# A nanobody against a Streptomyces sigma factor

The target is an RNA polymerase sigma factor from Streptomyces, possibly just one domain of it: MEGELPPKWEELYRSHHRTVLAAATFAAGGDVHAGLDGLQQAFLRAGERLKDPRAVPVRSWPAWLRKVAVRHVVQTRVDGARLLTLEGHDVPDTIPALDSWVFSREEYRTLLKTLRTMPARRRQAFALRYIAGYTVGETAVIMDSTEANVRNLIHLVRKELPVWSGRETADERA

The starting binder is a nanobody: QVQLQESGGGLVQAGGSLRLSCAASGSNFKILMAGWYRQAPGKQREFVAISVGGPTYYAGSVKGRFTISRDNAKNTVYLQMNSLEPEDTAVYYCNVLGSYGAYWGQGTQVTVSA

Backbone model:
């Protein structure tokens, strides 16, 4: 297909780009430019996957897209400074809420402020585990780390995110 | 194959306005995400504005003065630049994500004189 992707690809973009951008930007600590790079990578990979006749069918496209976008953001920020150091406070006023993680605007802004002050490794471990849904083992591989260190990083994040601890309680009430 | 043609640059006095255009050639190419970046002499390329379909985002230095828009029927992205200042002088590049990949334009010079 020389000039067009399958109709499925455009449908996926229209349906999911906002939540994928939100997930990637969240993983980047509010750096929307890094989030946009992750969004772009996710949809480039989706196009490759849809055209590959050998690929195993994707069970959940929203989850798959979040995983690709968040992994890209984490690995790119680990590997290279050349990617996205344009400015320090280029965060948009509002980031779309994640479908599986409903926040009030105040809760979301508090989370972003807290995440921006954390060491990047802590934020990355949390995003891979809870935003993208990777296992502890997968997270360790992506981060070139150990499972023990991933658990410790997540523990440290939970100590700094009282709002996130309340979120888990809220999710259990539903 | 997709080609991007930027236009609308040039020399303008401080306080003036310019409108940049980035047209994607190719009958089957759809622009899904598009943005503008700029590079001043001796500086790194910096983000200016981006449209991801509905939402738009701007660098802090241009927010309120620049507006990104698009015309899907013409496969064209625009950057309206108002209240231009000498520090806006740069080569402006468009970047688009669409069918089969991401593409960069060749750049258009904007020069703002005092």
């Amino acid at each position: 297909m020389e000039g067009e992707l399958p109709p499925k690809w455009e449908e996926l973009y229209r349906s999911h780009h906002r939540t994928v951008l939100a997930a990637a930007t969240f993983a980047a600590g509010g750096d929307v430019h890094a989030g946009l790079d992750g969004l772009q990578q996710a949809f480039l990979r989706a196009g490759e996957r849809l055209k590959d006749p050998r690929a195993v069918p994707v069970r959940s496209w929203p989850a798959w897209l979040r995983k690709v976008a968040v992994r890209h953001v984490v690995q790119t920020r680990v590997d290279g400074a050349r990617l996205l150091t344009l400015e320090g406070h280029d965060v948009p006023d509002t980031i779309p809420a994640l479908d599986s993680w409903v926040f009030s605007r105040e809760e979301y802004r508090t989370l972003l402020k807290t995440l921006r002050t954390m060491p990047a490794r802590r934020r990355q471990a949390f995003a891979l585990r809870y935003i993208a849904g990777y296992t502890v083992g997968e997270t360790a591989v992506i981060m070139d780390s150990t499972e023990a260190n991933v658990r410790n990083l997540i523990h440290l994040v939970r100590k700094e995110l009282p709002v996130w601890s309340g979120r888990e309680t809220a999710d259990e009430r539903a | 194959q997709v080609q991007l043609q930027e236009s609308g640059g040039g020399l303008v006095q401080a306080g003036g306005s310019l409108r940049l255009s980035c047209a994607a050639s190719g009958s089957n190419f759809k622009i899904l995400m598009a943005g503008w970046y700029r590079q001043a002499p001796g500086k790194q390329r910096e983000f200016v504005a981006i449209s991801v379909g509905g939402p738009t985002y701007y660098a802090g230095s241009v927010k309120g003065r620049f507006t990104i828009s698009r015309d899907n029927a013409k496969n064209t992205v625009y950057l309206q630049m108002n209240s231009l200042e000498p520090e806006d002088t740069a080569v402006y590049y468009c970047n688009v994500l669409g069918s089969y990949g991401a593409y960069w334009g060749q750049g258009t010079q904007v020069t703002v004189s005092a």

The site is mostly helical. The binder's CDR1 meets target W9, E10 and Y13, CDR2 meets H17, L21, V32 and L36, and CDR3 reaches Q40, L44 and the N-terminus. Numbering is sequential along each chain, not by an antibody scheme. All structures and binding changes here come from computational prediction, not measurement. Every replacement is in the binder, and each mutant is built on the current lead and compared with it.

## The CDR2 and CDR3 edges

In P55T+S99N, the original proline grazes target H17, and the serine grazes L5 and W9. Predicted affinity stays about where it was, so the starting design remains the current lead. The mutant's binding geometry is uncertain, leaving little to interpret.

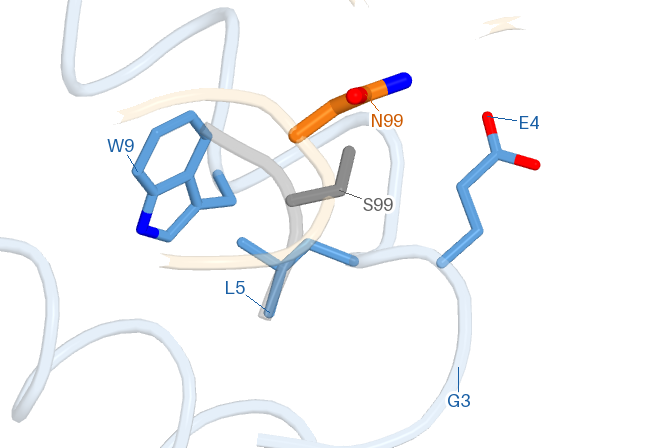
S99N near target G3, E4, L5 and W9, with the old side chain gray, the new one orange and target residues blue. Only one of the repeated predictions is pictured each time, with dashes for its possible hydrogen bonds; the discussion ignores those that don't recur across predictions.

Y57R+L97M+S99R+Y100F alters that same serine along with Y57, which lies against target L21 and V32, L97, against Q40 and L44, and Y100, against G3 and E4. The predicted effect on binding is unfavorable. No reliable pose emerges. Arginine may suit the nonpolar L21 and V32 poorly, but any of the replacements could be responsible.

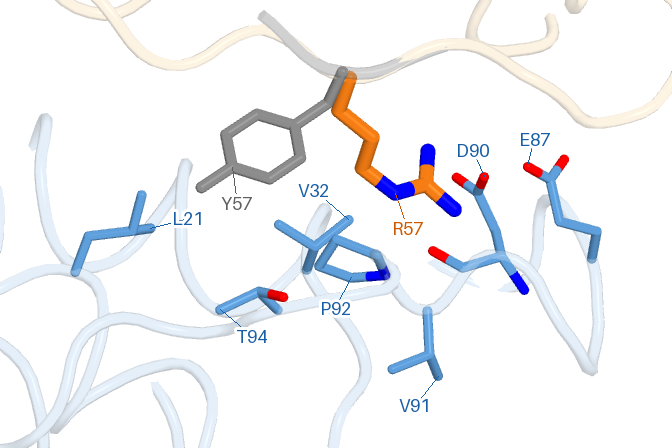
Y57R, overlaid on the earlier design's pose, near target L21, V32, D90 and P92.

## CDR1 and the helix around Y13

L32V+Y57F shortens the leucine resting on target W9 and Y13 and takes the hydroxyl off the tyrosine beside L21 and V32. With these introduced, the modelled complex is weaker, and its arrangement is uncertain. Valine may be too short to cover the aromatic pair, though the missing hydroxyl could also matter.

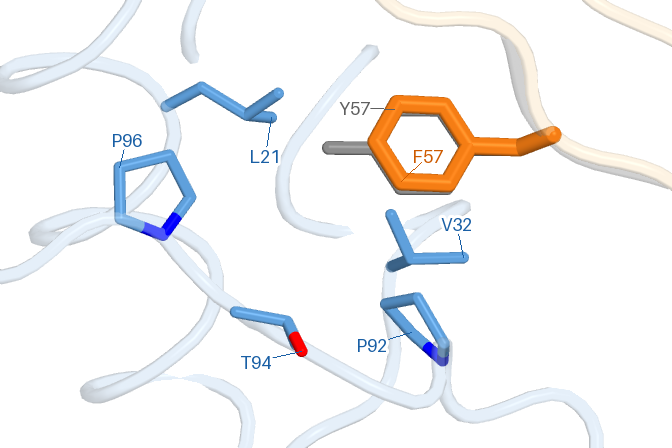
Y57F, overlaid on the earlier design's pose, near target L21, V32 and P92.

K30R+M33Q replaces a lysine salt-bridged to target E10 and a methionine touching L39 and Q40. This mutant shows much better predicted binding and becomes the current lead. R30 pairs with both E4 and E10, and Q33 hydrogen-bonds to Y13. Elsewhere, binder F47 gains target V32, while binder Y58 and G60 form backbone hydrogen bonds with D90 and H89. The added polar pairings plausibly anchor the binder, though neither replacement can be credited alone.

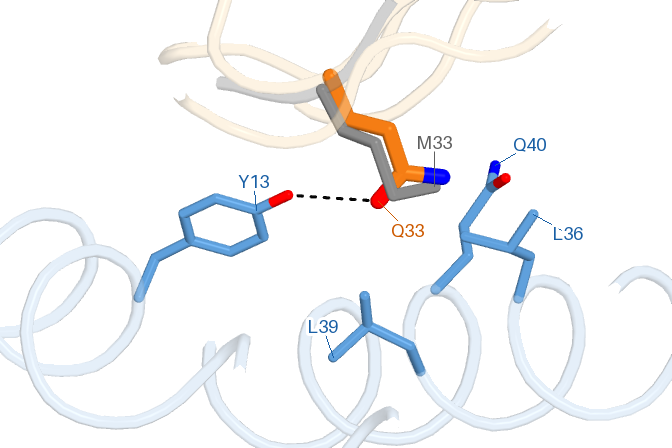
M33Q among target Y13, L36, L39 and Q40.

## Side-chain size across the interface

V52L+Y100L changes the valine against target H17 and the tyrosine against G3 and E4. Affinity is expected to fall, and the current lead stays. L52 adds L36 to its contacts, but L100 keeps only E4. Binder R30 also loses its E4 salt bridge, and framework contacts rearrange. These losses may outweigh the extra packing.

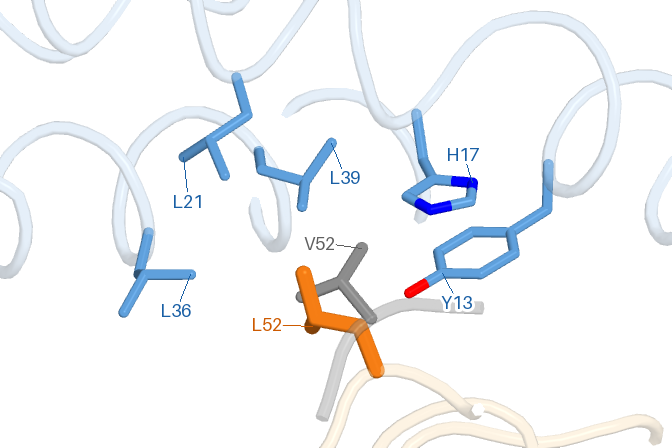
V52L near target Y13, H17, L21 and L36.

Q33N+Y58A shortens the glutamine bonded to target Y13 and strips the ring from Y58, which has a backbone hydrogen bond to D90. The computed effect is strongly unfavorable. N33 still bonds to Y13, but A58 only brushes H33, and the pose shifts, taking binder L32 off W9 and E10. A shorter amide might pull the binder out of register, or the lost ring might remove support.

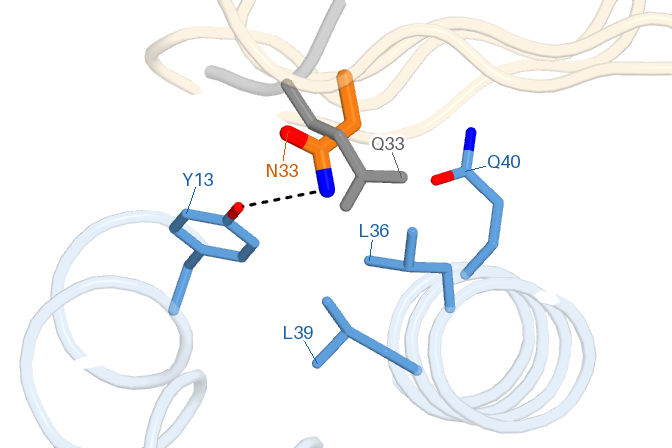
Q33N among target Y13, L36, L39 and Q40.

## CDR3 and its neighbors around W9 and Q40

G98A+A102S modifies a glycine lightly touching target L5 and W9 and an alanine against L44. The complex is predicted to be tighter, and this mutant becomes the current lead. S102 keeps L44 and hydrogen-bonds to Q40. A98 only skims W9, but binder Y100 now lies against W9 and G47, and Y57 reaches L36. Alanine may restrain the loop in a useful shape. The gain comes despite R30 losing its salt bridges, which suggests they are dispensable.

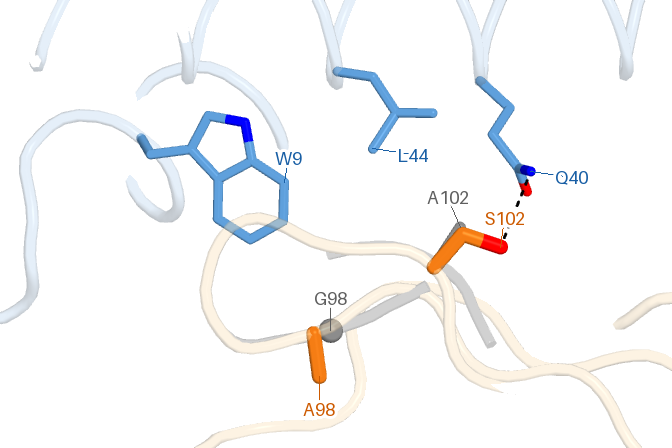
A102S and G98A near target W9, Q40 and L44.

L32F+T56R enlarges the leucine against target W9, E10 and Y13 and the threonine at the fringe of D90. This mutant shows much poorer predicted binding. F32 keeps those neighbors and adds a backbone hydrogen bond to Y13, while R56 remains marginal. However, binder Y57 loses L36, L97 loses Y13 and Y100 loses W9. The bulkier ring may wedge the surfaces apart.

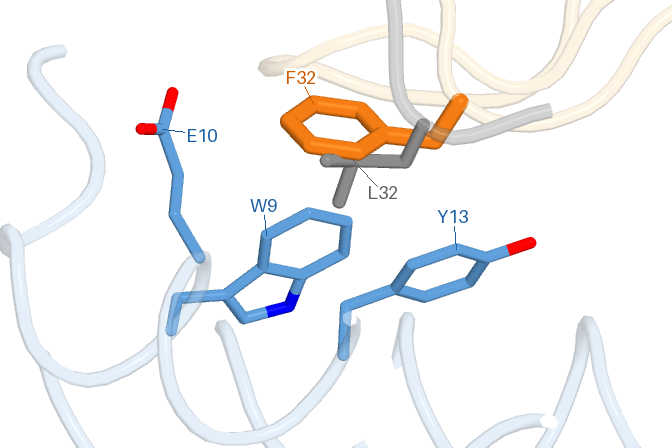
L32F against target W9, E10 and Y13.

G53R+S102D places charges at a glycine grazing target H17 and at the serine contacting Q40 and L44. Predicted affinity drops sharply, and the model cannot settle on a pose. Arginine may not fit the glycine's space, and aspartate beside a leucine could be costly to desolvate.

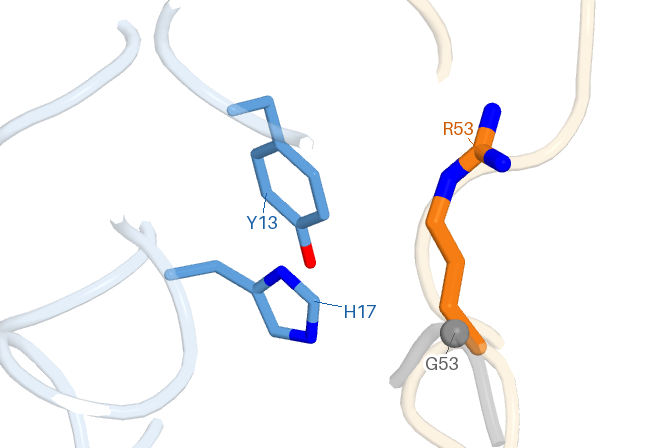
G53R near target Y13 and H17.

R30S+S102A removes an arginine that touches target E10 but sits near the like-charged R14, along with the hydroxyl bonded to Q40. The predicted effect is roughly neutral, and the current lead is kept. S30 makes only glancing contact with E10 and R14, and A102 retains L44. Either both losses are minor, or relief from charge repulsion offsets them.

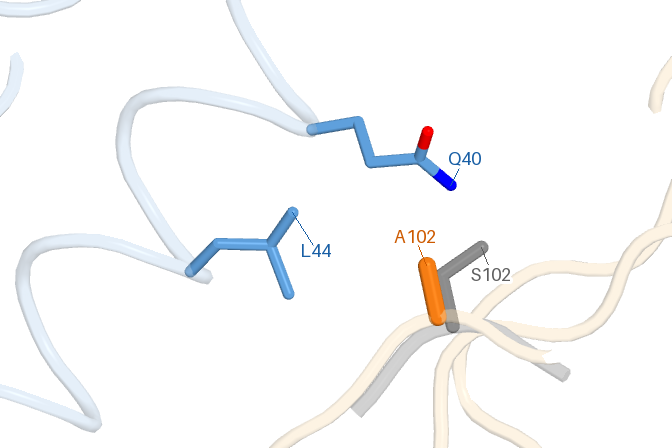
S102A beside target Q40 and L44.

L32A+Q33T trims the leucine covering target W9, E10 and Y13 and the glutamine bonded to Y13. The modelled complex is far weaker, with no dependable pose. Both new side chains are probably too short to maintain these central contacts.

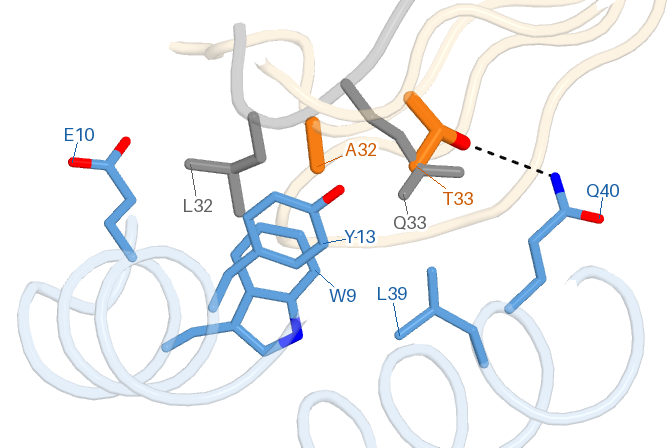
L32A and Q33T near target W9, E10, Y13 and Q40.

## The hydrophobic patches and their rims

Y57H+Y100W replaces two well-engaged tyrosines: Y57 touches target L21, V32, L36, D90 and P92, and Y100 touches W9, G47 and K51. The mutant shows much poorer computed binding and cannot be placed reliably. Histidine may cover the nonpolar patch less well, and tryptophan may crowd G47.

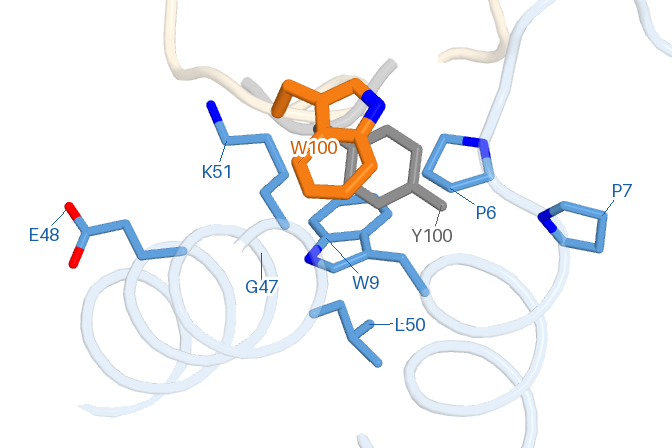
Y100W near target W9, G47, L50 and K51.

Y57M+Y100D changes the same tyrosines, with the same starting contacts. Affinity is predicted to decrease steeply, again without a trustworthy pose. Aspartate might seem a match for target K51, but it offers no ring to lay against W9. Methionine's share of the loss is unknown.

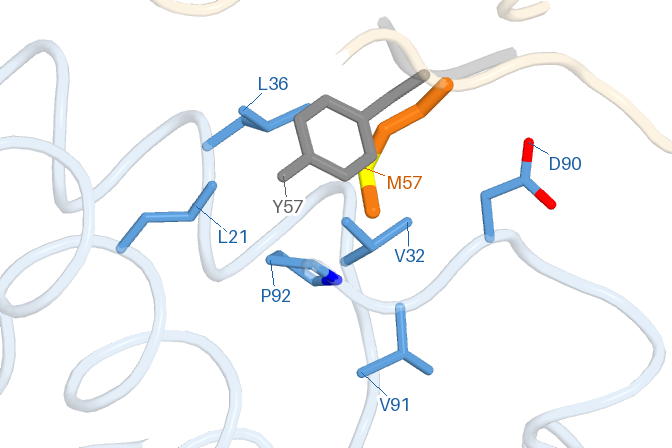
Y57M near target L21, V32, L36 and D90.

P55T+S102A replaces the proline, now against target R18, and the serine contacting Q40 and L44. The predicted effect is strongly unfavorable. T55 has no persistent contact, and A102 touches Q40 and L44 without the hydrogen bond. Binder Y57 loses L36, and L97 loses L44. Each replacement appeared earlier in a neutral mutant, so the cost seems to depend on context, perhaps through loosening both loops together.

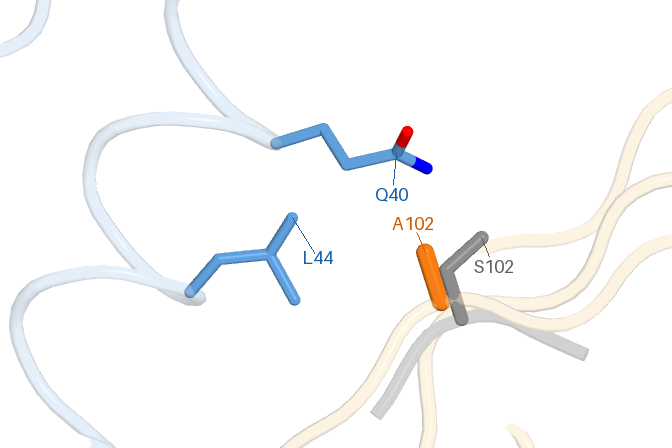
S102A next to target Q40 and L44.

V52Y+Y57T+S99N+G101Q changes the valine on target H17, the tyrosine spanning L21, V32, L36, D90 and P92, the serine near W9, and a glycine near W9 and L44. The modelled complex is tighter, making this the current lead. Y52 takes over L21 and L36, while T57 keeps V32. N99 and Q101 make only light contacts, and binder R30 gains a backbone hydrogen bond to E10. The ring has effectively moved within CDR2, which may explain why Y57 can be given up here when earlier mutants lacking it fared badly.

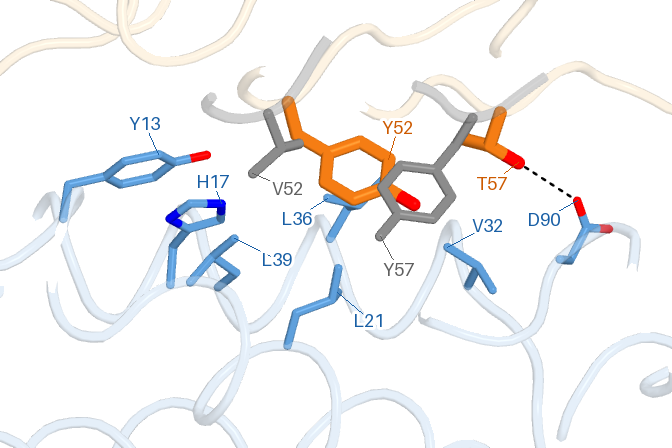
Y57T and V52Y near target H17, L21, V32 and L36.

N28H+P55W alters two residues that have no lasting target contact in the current lead. This mutant shows poorer predicted binding and is set aside. H28 stays unengaged, W55 just brushes target R18, and binder T57 loses V32. Replacing the proline may disturb CDR2 while adding little in return.

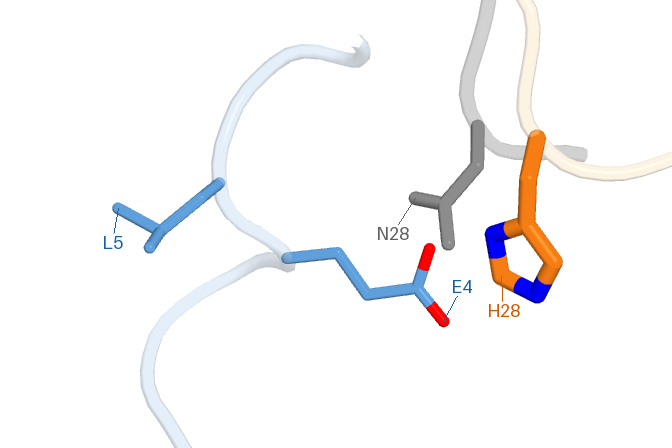
N28H near target E4 and L5.

## What the target asks of a binder

The best design overall carries K30R+M33Q+V52Y+Y57T+G98A+S99N+G101Q+A102S. It is predicted to bind far better than the starting nanobody, with a confidently modelled interface.

Its sequence is: QVQLQESGGGLVQAGGSLRLSCAASGSNFRILQAGWYRQAPGKQREFVAISYGGPTTYAGSVKGRFTISRDNAKNTVYLQMNSLEPEDTAVYYCNVLANYQSYWGQGTQVTVSA

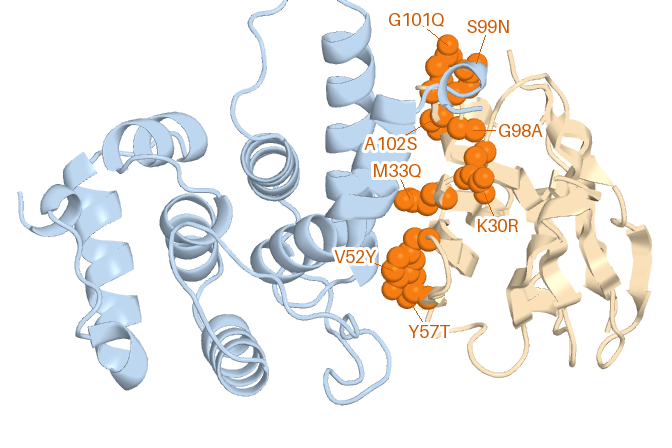
The final complex, with the target pale blue, the binder pale orange and side chains that differ from the start as orange spheres.

Because the replacements came in groups, preferences at single positions are inferences. The predictions favor covering target W9 and Y13 with a medium-sized aliphatic residue, binder L32, supported at W9 by L97 and Y100. They also favor a tyrosine at binder 100, reaching target G47 and K51.

Target L21, V32 and L36 appear to need hydrophobic cover, including a ring from CDR2. Binder Y52 provides it, with I50 and T57 alongside and framework F47 against target H33.

Between these patches, the predictions favor neutral hydrogen-bonding side chains: glutamine at binder 33, long enough to reach target Y13 and Q40, and serine at 102, beside Q40 and L44. Charge pairs seem secondary, although binder K63 forms a salt bridge with target D90.

The predictions argue against shrinking or enlarging binder L32, shortening Q33, replacing Y100, or removing Y57 without another ring to cover its patch. Charges at 53 and 102 and substitutions for P55 also look risky.